Sixteen nanobody variants against ferrous iron transport protein A

The target is bacterial ferrous iron transport protein A, and the binder is a 125-residue nanobody. All structures and outcomes here come from computation, with nothing measured at the bench.

Target sequence: MPEPSDATLGQLRGKQVVVRLRTADPDRTWDLNAELASNDHTWLQLRNPRAGQRTFAVRRDMVVDIEPGKSAAGAVAG

Starting nanobody: EVQLVESGGGLVQPGGSLRLSCAASGVTSSVLGVGWFRQAPGKGREFVATHVLSADGYRTNYADSVKGRFTISRDNAGNSVYLQMNSLRAEDTAVYYCLFLIIRSGGLSLLKEYWGQGTQVTVSS

Folding the sequences together gives this model.
């Protein structure tokens, strides 16, 4: 699967997303719900308040898919 | 260094039960998810169960082949994860691996997979 395009990431930046990452089982992904805080050519920076206040990085080339997610419960605002 | 140690495997008859445990040490940062994968001889690693941070808390998923028979759980006081396996079948025979998804602390907060060495489960009459 090709990694997500710059255009796709640009449309999703700042929004809640489901990021699907490769696992050891090629037919399964890690489905991470987070805000896409920022990205570059190598990294996505993700944020989930339940994982702490800081962003955490995932490699862009490990992302199988990314799509809009539902808002986190409570105070999530656009 | 994060280290995971699986235990609880063994030989069991069809229809029997086993409880696998996985103890993590060296964890100093957020654990985003835990899970169990398995590998039968001559096959790749297969997803069994995961418990991963979602938008509204943690979400649990099971492979269709184990749904209703296996239960993943995690203790709330430490870094241990369990897999309760009931109604075991011959096709459940495999090496079972636990894993943790952890944000590695340091200069770069990188999400990483950490794996145990595996515990053998053999279901045979």
């Amino acid at each position: 699967m090709p990694e997500p395009s710059d255009a796709t990431l640009g449309q999703l930046r700042g929004k809640q997303v489901v990021v699907r990452l490769r696992t050891a089982d090629p037919d399964r992904t890690w489905d991470l719900n987070a805000e896409l805080a920022s990205n570059d050519h190598t990294w996505l920076q993700l944020r989930n308040p339940r994982a702490g206040q800081r962003t955490f990085a995932v490699r862009r080339d490990m992302v199988v898919d990314i799509e809009p997610g539902k808002s986190a419960a409570g105070a999530v605002a656009g | 260094e994060v280290q995971l140690v699986e235990s609880g495997g063994g030989l069991v008859q069809p229809g029997g039960s086993l409880r696998l445990s996985c103890a993590a040490s060296g964890v100093t940062s957020s654990v985003l998810g835990v899970g169990w994968f398995r590998q039968a001889p001559g096959k790749g690693r297969e997803f069994v169960a995961t418990h991963v941070l979602s938008a509204d808390g943690y979400r649990t998923n099971y492979a269709d082949s184990v749904k209703g028979r296996f239960t993943i759980s995690r203790d709330n006081a430490g870094n241990s994860v369990y897999l309760q396996m009931n109604s075991l079948r011959a096709e459940d025979t495999a090496v079972y691996y636990c894993l943790f998804l952890i944000i590695r602390s340091g200069g770069l907060s990188l999400l990483k997979e950490y794996w145990g060495q595996g515990t053998q489960v053999t279901v045979s009459s």

Numbering is sequential along each chain and follows no antibody scheme. In the starting model, the nanobody's CDR3 runs beside the target strand Phe56 to Val58, with binder Ser109 and Leu111 both making backbone hydrogen bonds to target Ala57. Binder Phe37, Thr50, Val52, Leu99 and Leu101 surround target Trp30, and binder Glu113 hydrogen-bonds to it. CDR1 and CDR2 reach the target's Asn48 to Ala51 stretch, while the framework lies against its Thr23 to Arg28 loop.

Each variant is built on, and compared with, the best design so far, which I call the working design. Mutations are always in the nanobody.

1. Ser54His/Ile103Tyr ranks far lower than the start. Ser54 in CDR2 sits against target Asn33 and makes a backbone hydrogen bond to target Asn48, while Ile103 in CDR3 rests on target Phe56. Both replacements add a ring, so crowding is plausible, but the variant has no reliable docked position and the two effects cannot be separated.

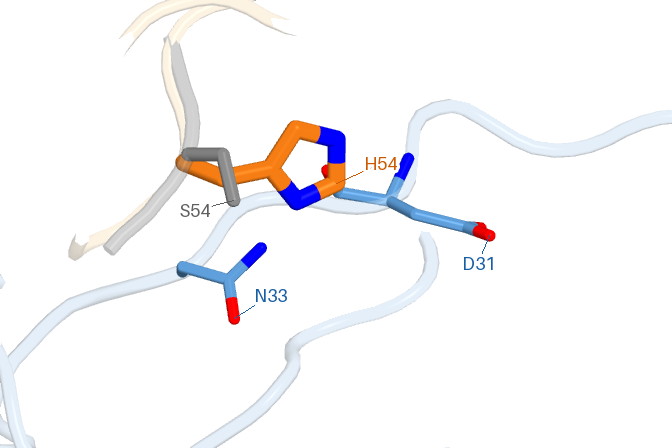
Ser54His near target Asp31 and Asn33, laid onto the earlier design's pose, with the old side chain gray, the new one orange and target residues blue. These views use one predicted model apiece and draw its polar contacts as dashes; only those that persist from model to model count as bonds in the text.

2. With Leu111Thr, computed binding goes down sharply. Leu111 lies against target Phe56 and Val58 while its backbone pairs with Ala57. Threonine is shorter and carries a hydroxyl, so it probably covers this hydrophobic patch poorly. The model no longer settles on a binding mode.

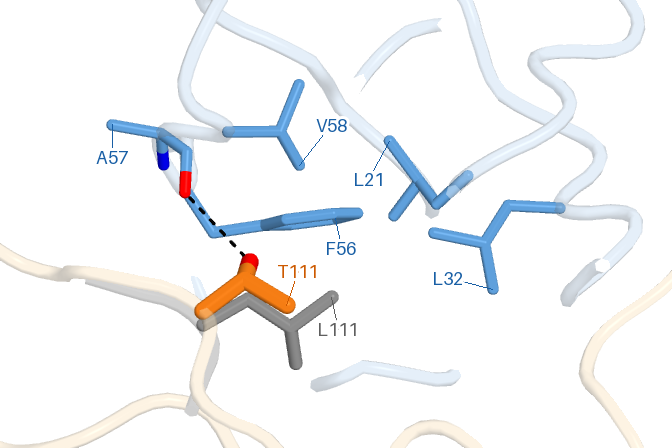
Leu111Thr with target Leu21, Leu32, Phe56, Ala57 and Val58.

3. Leu111Trp is predicted to bind much worse, again without a dependable pose. Tryptophan is hydrophobic enough for target Phe56 and Val58, but its large, rigid ring may not fit where the two backbones come together. Along with the threonine result, this suggests that size and shape matter here.

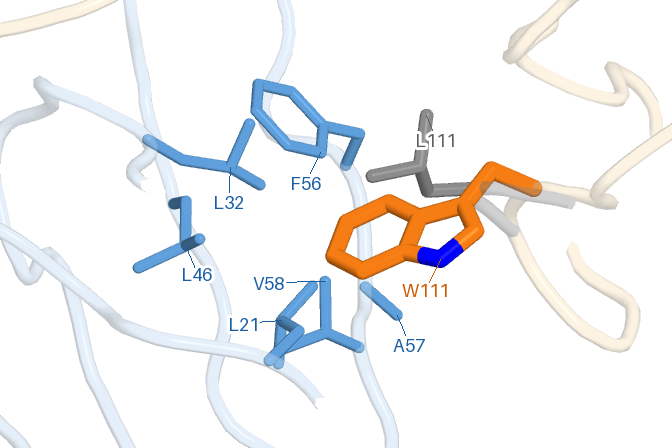
Leu111Trp laid onto the earlier design's pose, near target Leu21, Leu32, Phe56 and Val58.

4. For Leu101Gln, predicted binding is greatly reduced. Leu101 in CDR3 is part of the group around target Trp30. Glutamine is similar in size but ends in a polar amide, which would be costly to bury without hydrogen-bond partners. That remains an inference, since the variant's placement is uncertain.

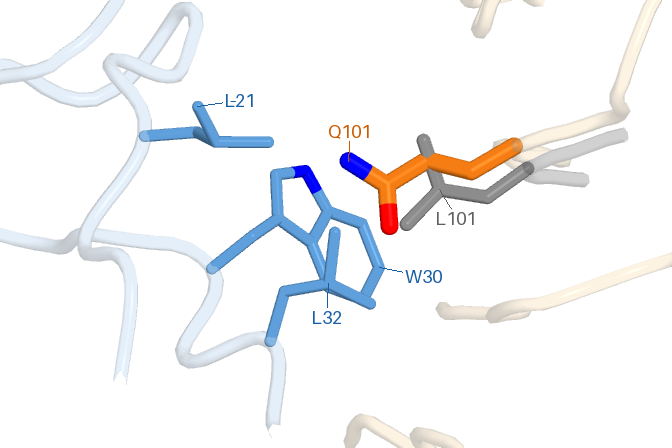
Leu101Gln with target Leu21, Trp30 and Leu32.

5. Ala55Val/Leu111Gly ranks far lower and cannot be placed with confidence. Ala55 in CDR2 only grazes target Asn33 and Lys70 to Ala72, whereas glycine at 111 removes the whole side chain that covers target Phe56 and Val58. The earlier results make position 111 the likelier cause, although Ala55Val is never tested alone.

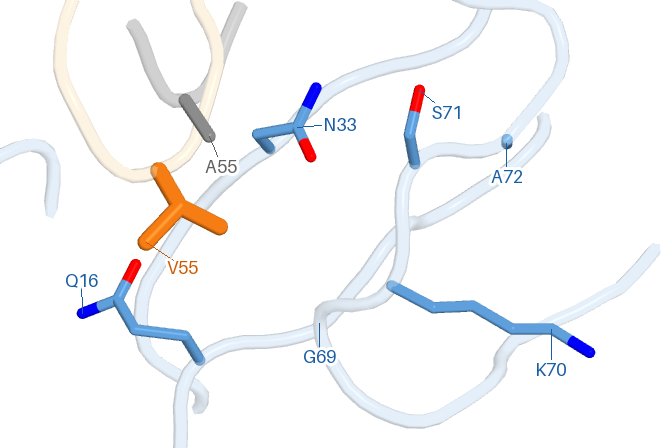
Ala55Val with target Gln16, Asn33 and Gly69 to Ala72.

6. Leu101Tyr/Ser109Thr is predicted to bind worse. Tyrosine puts a bulky ring where leucine meets target Trp30. Threonine adds a branch where Ser109 touches target Phe56 and pairs with the Ala57 backbone. Either could disturb CDR3, and the model is too unsure of the complex to show which.

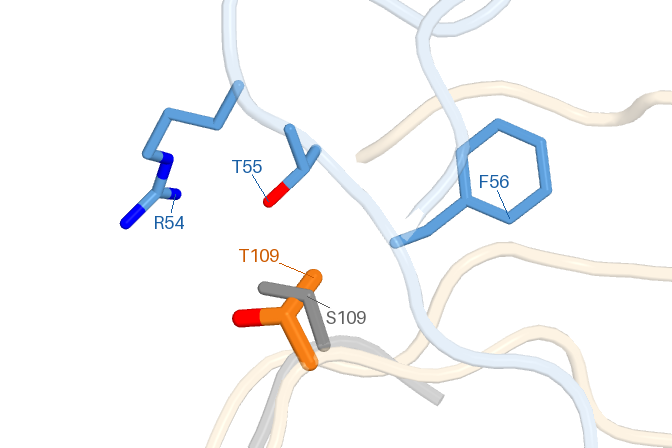
Ser109Thr with target Arg54, Thr55 and Phe56.

7. Computed binding goes down with Ser109Pro/Glu113Asp. Pro109 keeps the contact with target Phe56 and the backbone bond to Ala57, and also touches Arg54. Asp113, one carbon shorter than glutamate, loses the hydrogen bond to target Trp30. Elsewhere, binder Gly107 gains a backbone bond to target Arg54, while binder Ser54 loses its bond to target Asn48. The lost Trp30 bond is a reasonable suspect, but proline may contribute too.

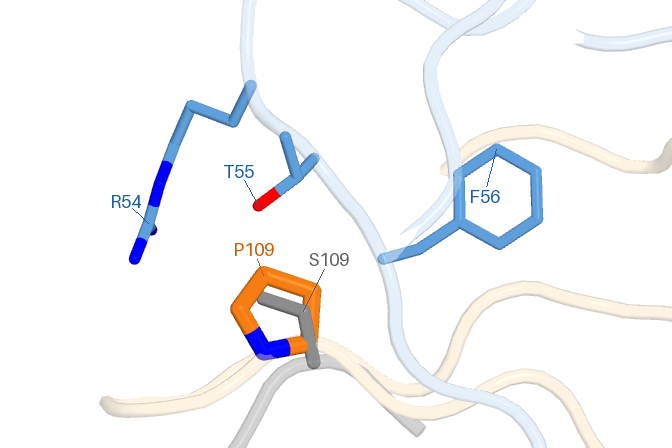
Ser109Pro with target Arg54, Thr55 and Phe56.

8. Leu53Gly ranks lower. Leu53 in CDR2 nestles against target Asn48, Arg50 and Ala51, whereas glycine only brushes the first two, and neighboring binder Ser54 loses its backbone bond to Asn48. New contacts, including binder Tyr58 with target Arg50 and binder Ile103 with target Ala51, apparently do not compensate. Leucine probably both fills space and steadies the loop.

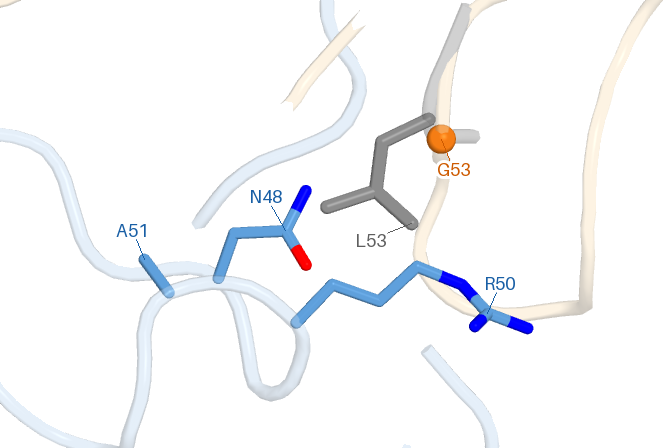
Leu53Gly with target Asn48, Arg50 and Ala51.

9. Predicted binding is greatly reduced by Ser30Asp/Leu99Tyr, which leaves no trustworthy pose. Ser30 in CDR1 hydrogen-bonds to the backbone of target Ala51, and aspartate could not replace its hydroxyl as a donor. Leu99 in CDR3 touches target Trp30, where tyrosine may be too large. Either change, or both, could be responsible.

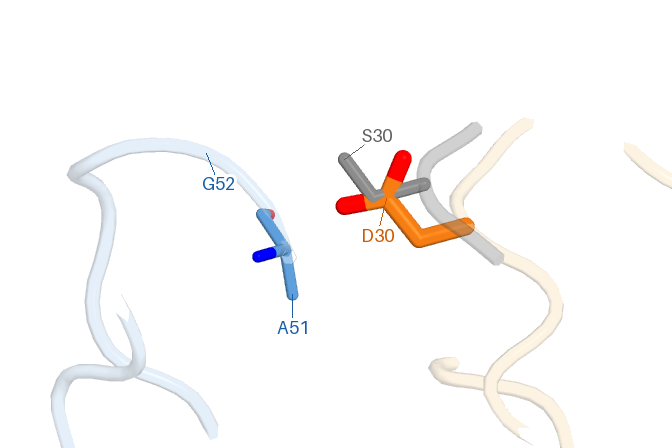
Ser30Asp with target Ala51 and Gly52.

10. With Ser109Asp, computed binding goes up. Aspartate keeps serine's contact with target Phe56 and backbone bond to Ala57, and adds a salt bridge to target Arg54. That charge pairing seems to outweigh two losses: binder Ser54's bond to target Asn48 and binder Leu110's contact with Ala57. This becomes the working design.

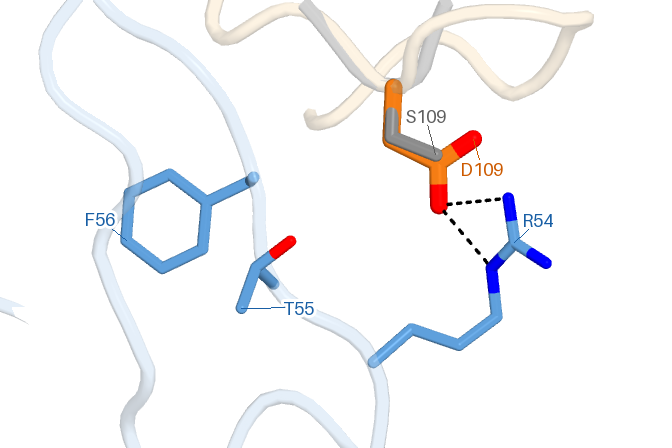
Ser109Asp with target Arg54, Thr55 and Phe56.

11. Leu99Val ranks higher than the new working design. Both residues touch target Trp30 and nothing else changes in the contacts, so they do not explain the gain. The smaller valine may fit more comfortably beside the ring, or its beta branch may suit the nanobody's strand. Val99 is carried forward with Asp109.

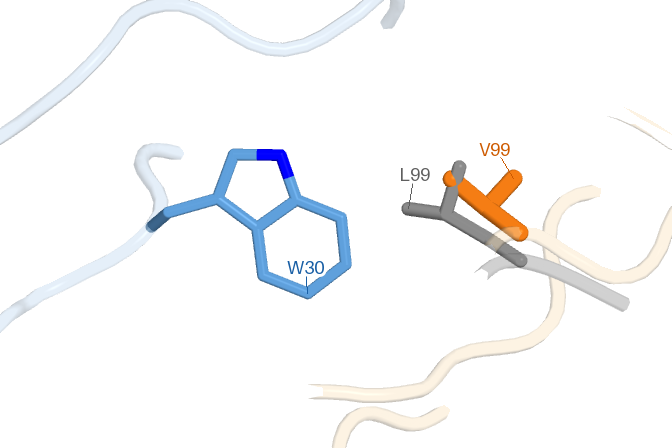
Leu99Val with target Trp30.

12. Ile103Met is predicted to bind much worse. Methionine still touches target Phe56, but three contacts disappear elsewhere: binder Phe37 with target Trp30, binder Leu53 with target Asn48, and binder Leu108 with target Trp43. Perhaps compact, branched isoleucine holds CDR3 in a shape that flexible methionine does not, letting the whole nanobody sit better.

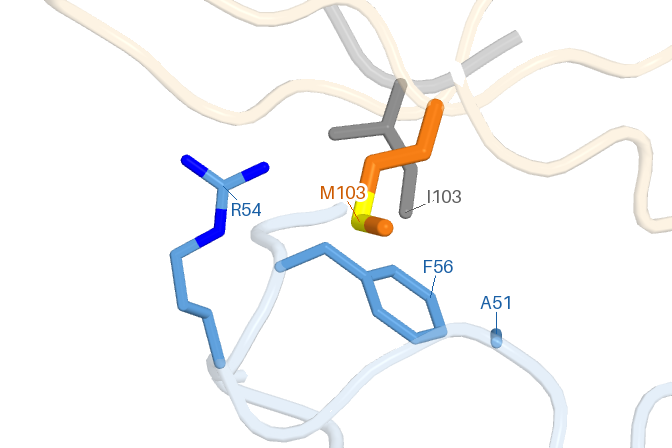
Ile103Met with target Ala51, Arg54 and Phe56.

13. Computed binding drops steeply with Leu32Ser/Leu101Tyr, and no convincing complex emerges. Binder Leu32 in CDR1 contacts target Ala51 and Phe56, so serine removes hydrophobic bulk there, while tyrosine again enlarges the residue beside target Trp30. Both variants containing Tyr101 rank lower, but each carries a second mutation, so its own effect is unresolved.

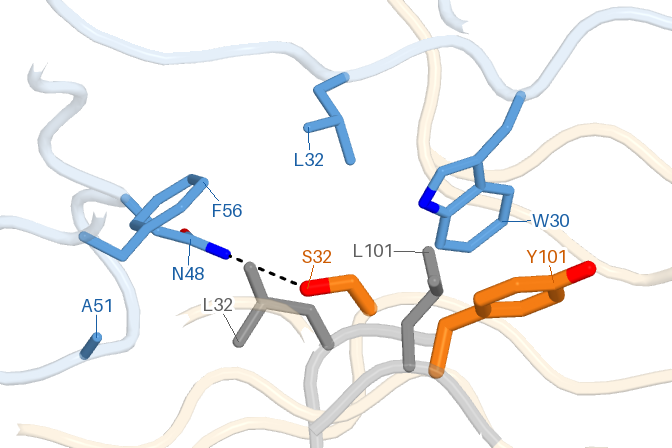
Leu32Ser/Leu101Tyr with target Trp30, Leu32, Asn48, Ala51 and Phe56.

14. Predicted binding is improved by Ser54Asn/Arg59Trp. In the working design, both CDR2 residues make only glancing contact with the target. Asn54 now hydrogen-bonds to the backbone of target Asp31 and Asn33 and lies against target Leu32 and Asn33. Trp59 spreads over target Val18, Asp31 and Asn33. Binder Leu53 and Ala55 also gain backbone bonds to target Asn48 and Asn33, respectively, although CDR1's close fit with target Ala51 and binder Phe37's contact with target Trp30 are lost. An amide suits exposed backbone and a broad ring can cover a strand's surface, but the credit belongs to the pair. Both join the working design.

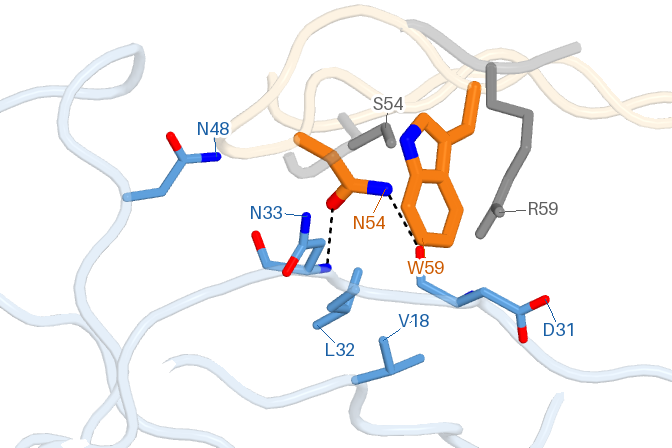
Ser54Asn/Arg59Trp with target Val18, Asp31, Leu32, Asn33 and Asn48.

15. Val52Trp/Trp59Met ranks far lower. Trp52 keeps valine's contact with target Trp30 and adds both contact and a hydrogen bond to the backbone at target Asp31. Met59, however, has no stable contact where tryptophan covered target Val18, Asp31 and Asn33. Binder Asn54 loses its bond to Asp31, and binder Ser30 its bond to target Ala51. Losing the ring at 59, displacing CDR2 with bulk at 52, or both could account for the drop.

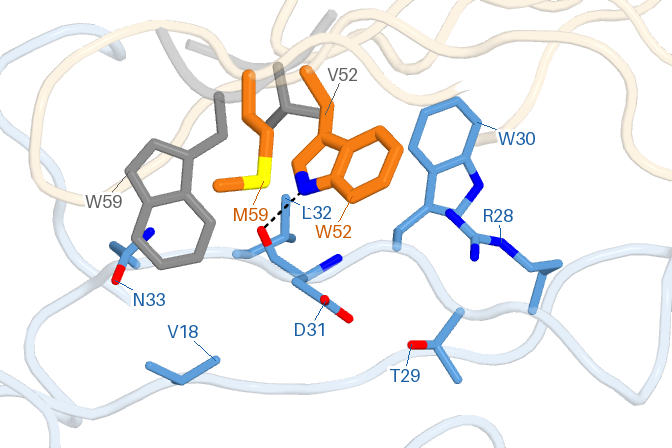
Val52Trp/Trp59Met with target Val18, Trp30, Asp31, Leu32 and Asn33.

16. Leu111Lys is predicted to bind far worse, with no well-defined pose. Lysine would bring a positive charge onto the hydrophobic patch that leucine covers at target Phe56 and Val58, and burying it is likely to be expensive. Leu111 stays.

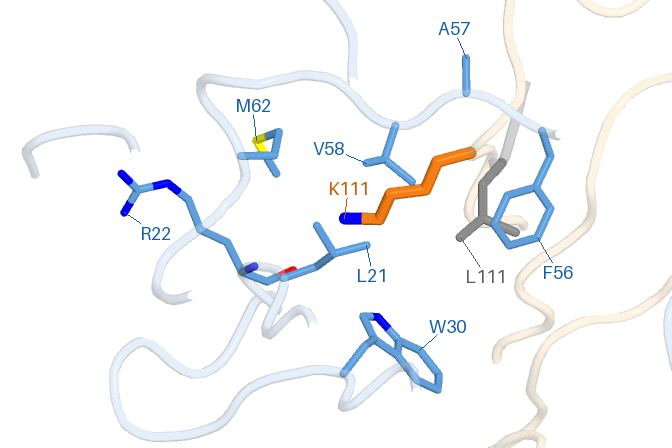
Leu111Lys laid onto the earlier design's pose, near target Leu21, Trp30, Phe56, Val58 and Met62.

The best design overall is variant 14, carrying Ser54Asn/Arg59Trp/Leu99Val/Ser109Asp. It ranks far higher than the start, and its interface is predicted with confidence.

Final nanobody: EVQLVESGGGLVQPGGSLRLSCAASGVTSSVLGVGWFRQAPGKGREFVATHVLNADGYWTNYADSVKGRFTISRDNAGNSVYLQMNSLRAEDTAVYYCVFLIIRSGGLDLLKEYWGQGTQVTVSS

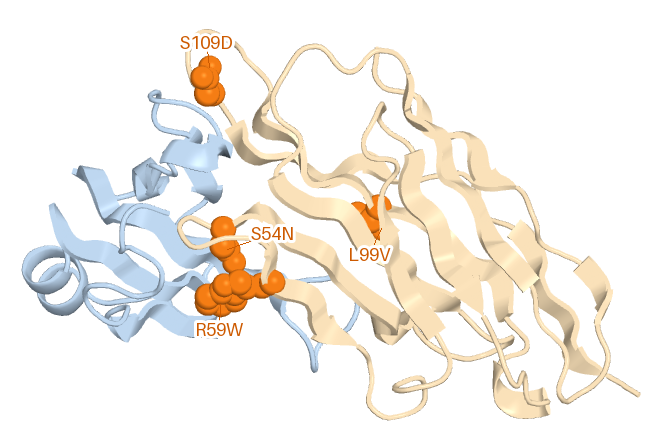
The final complex, with the target pale blue, the binder pale orange and the side chains that differ from the start as orange spheres.

The predictions favor a binder that fits aliphatic side chains closely around the target's two aromatic residues, Trp30 and Phe56. That means valine at 99 and leucine at 101 against Trp30, and isoleucine at 103 and leucine at 111 against Phe56, with binder 109 and 111 pairing with the Ala57 backbone. Around this core, they favor aspartate at 109 facing target Arg54, leucine at 53 beside target Asn48 and Arg50, and Asn54 together with Trp59 along target Asp31 to Asn33. Binder Ser30, Leu32, Val52 and Glu113 are sensible to keep, though they are only ever changed in pairs with other positions. The things to avoid are smaller, bulkier or charged replacements for Leu111, a polar amide at 101, methionine at 103 and glycine at 53. New aromatic rings in the core also deserve caution, since every variant that adds one there is predicted to bind worse.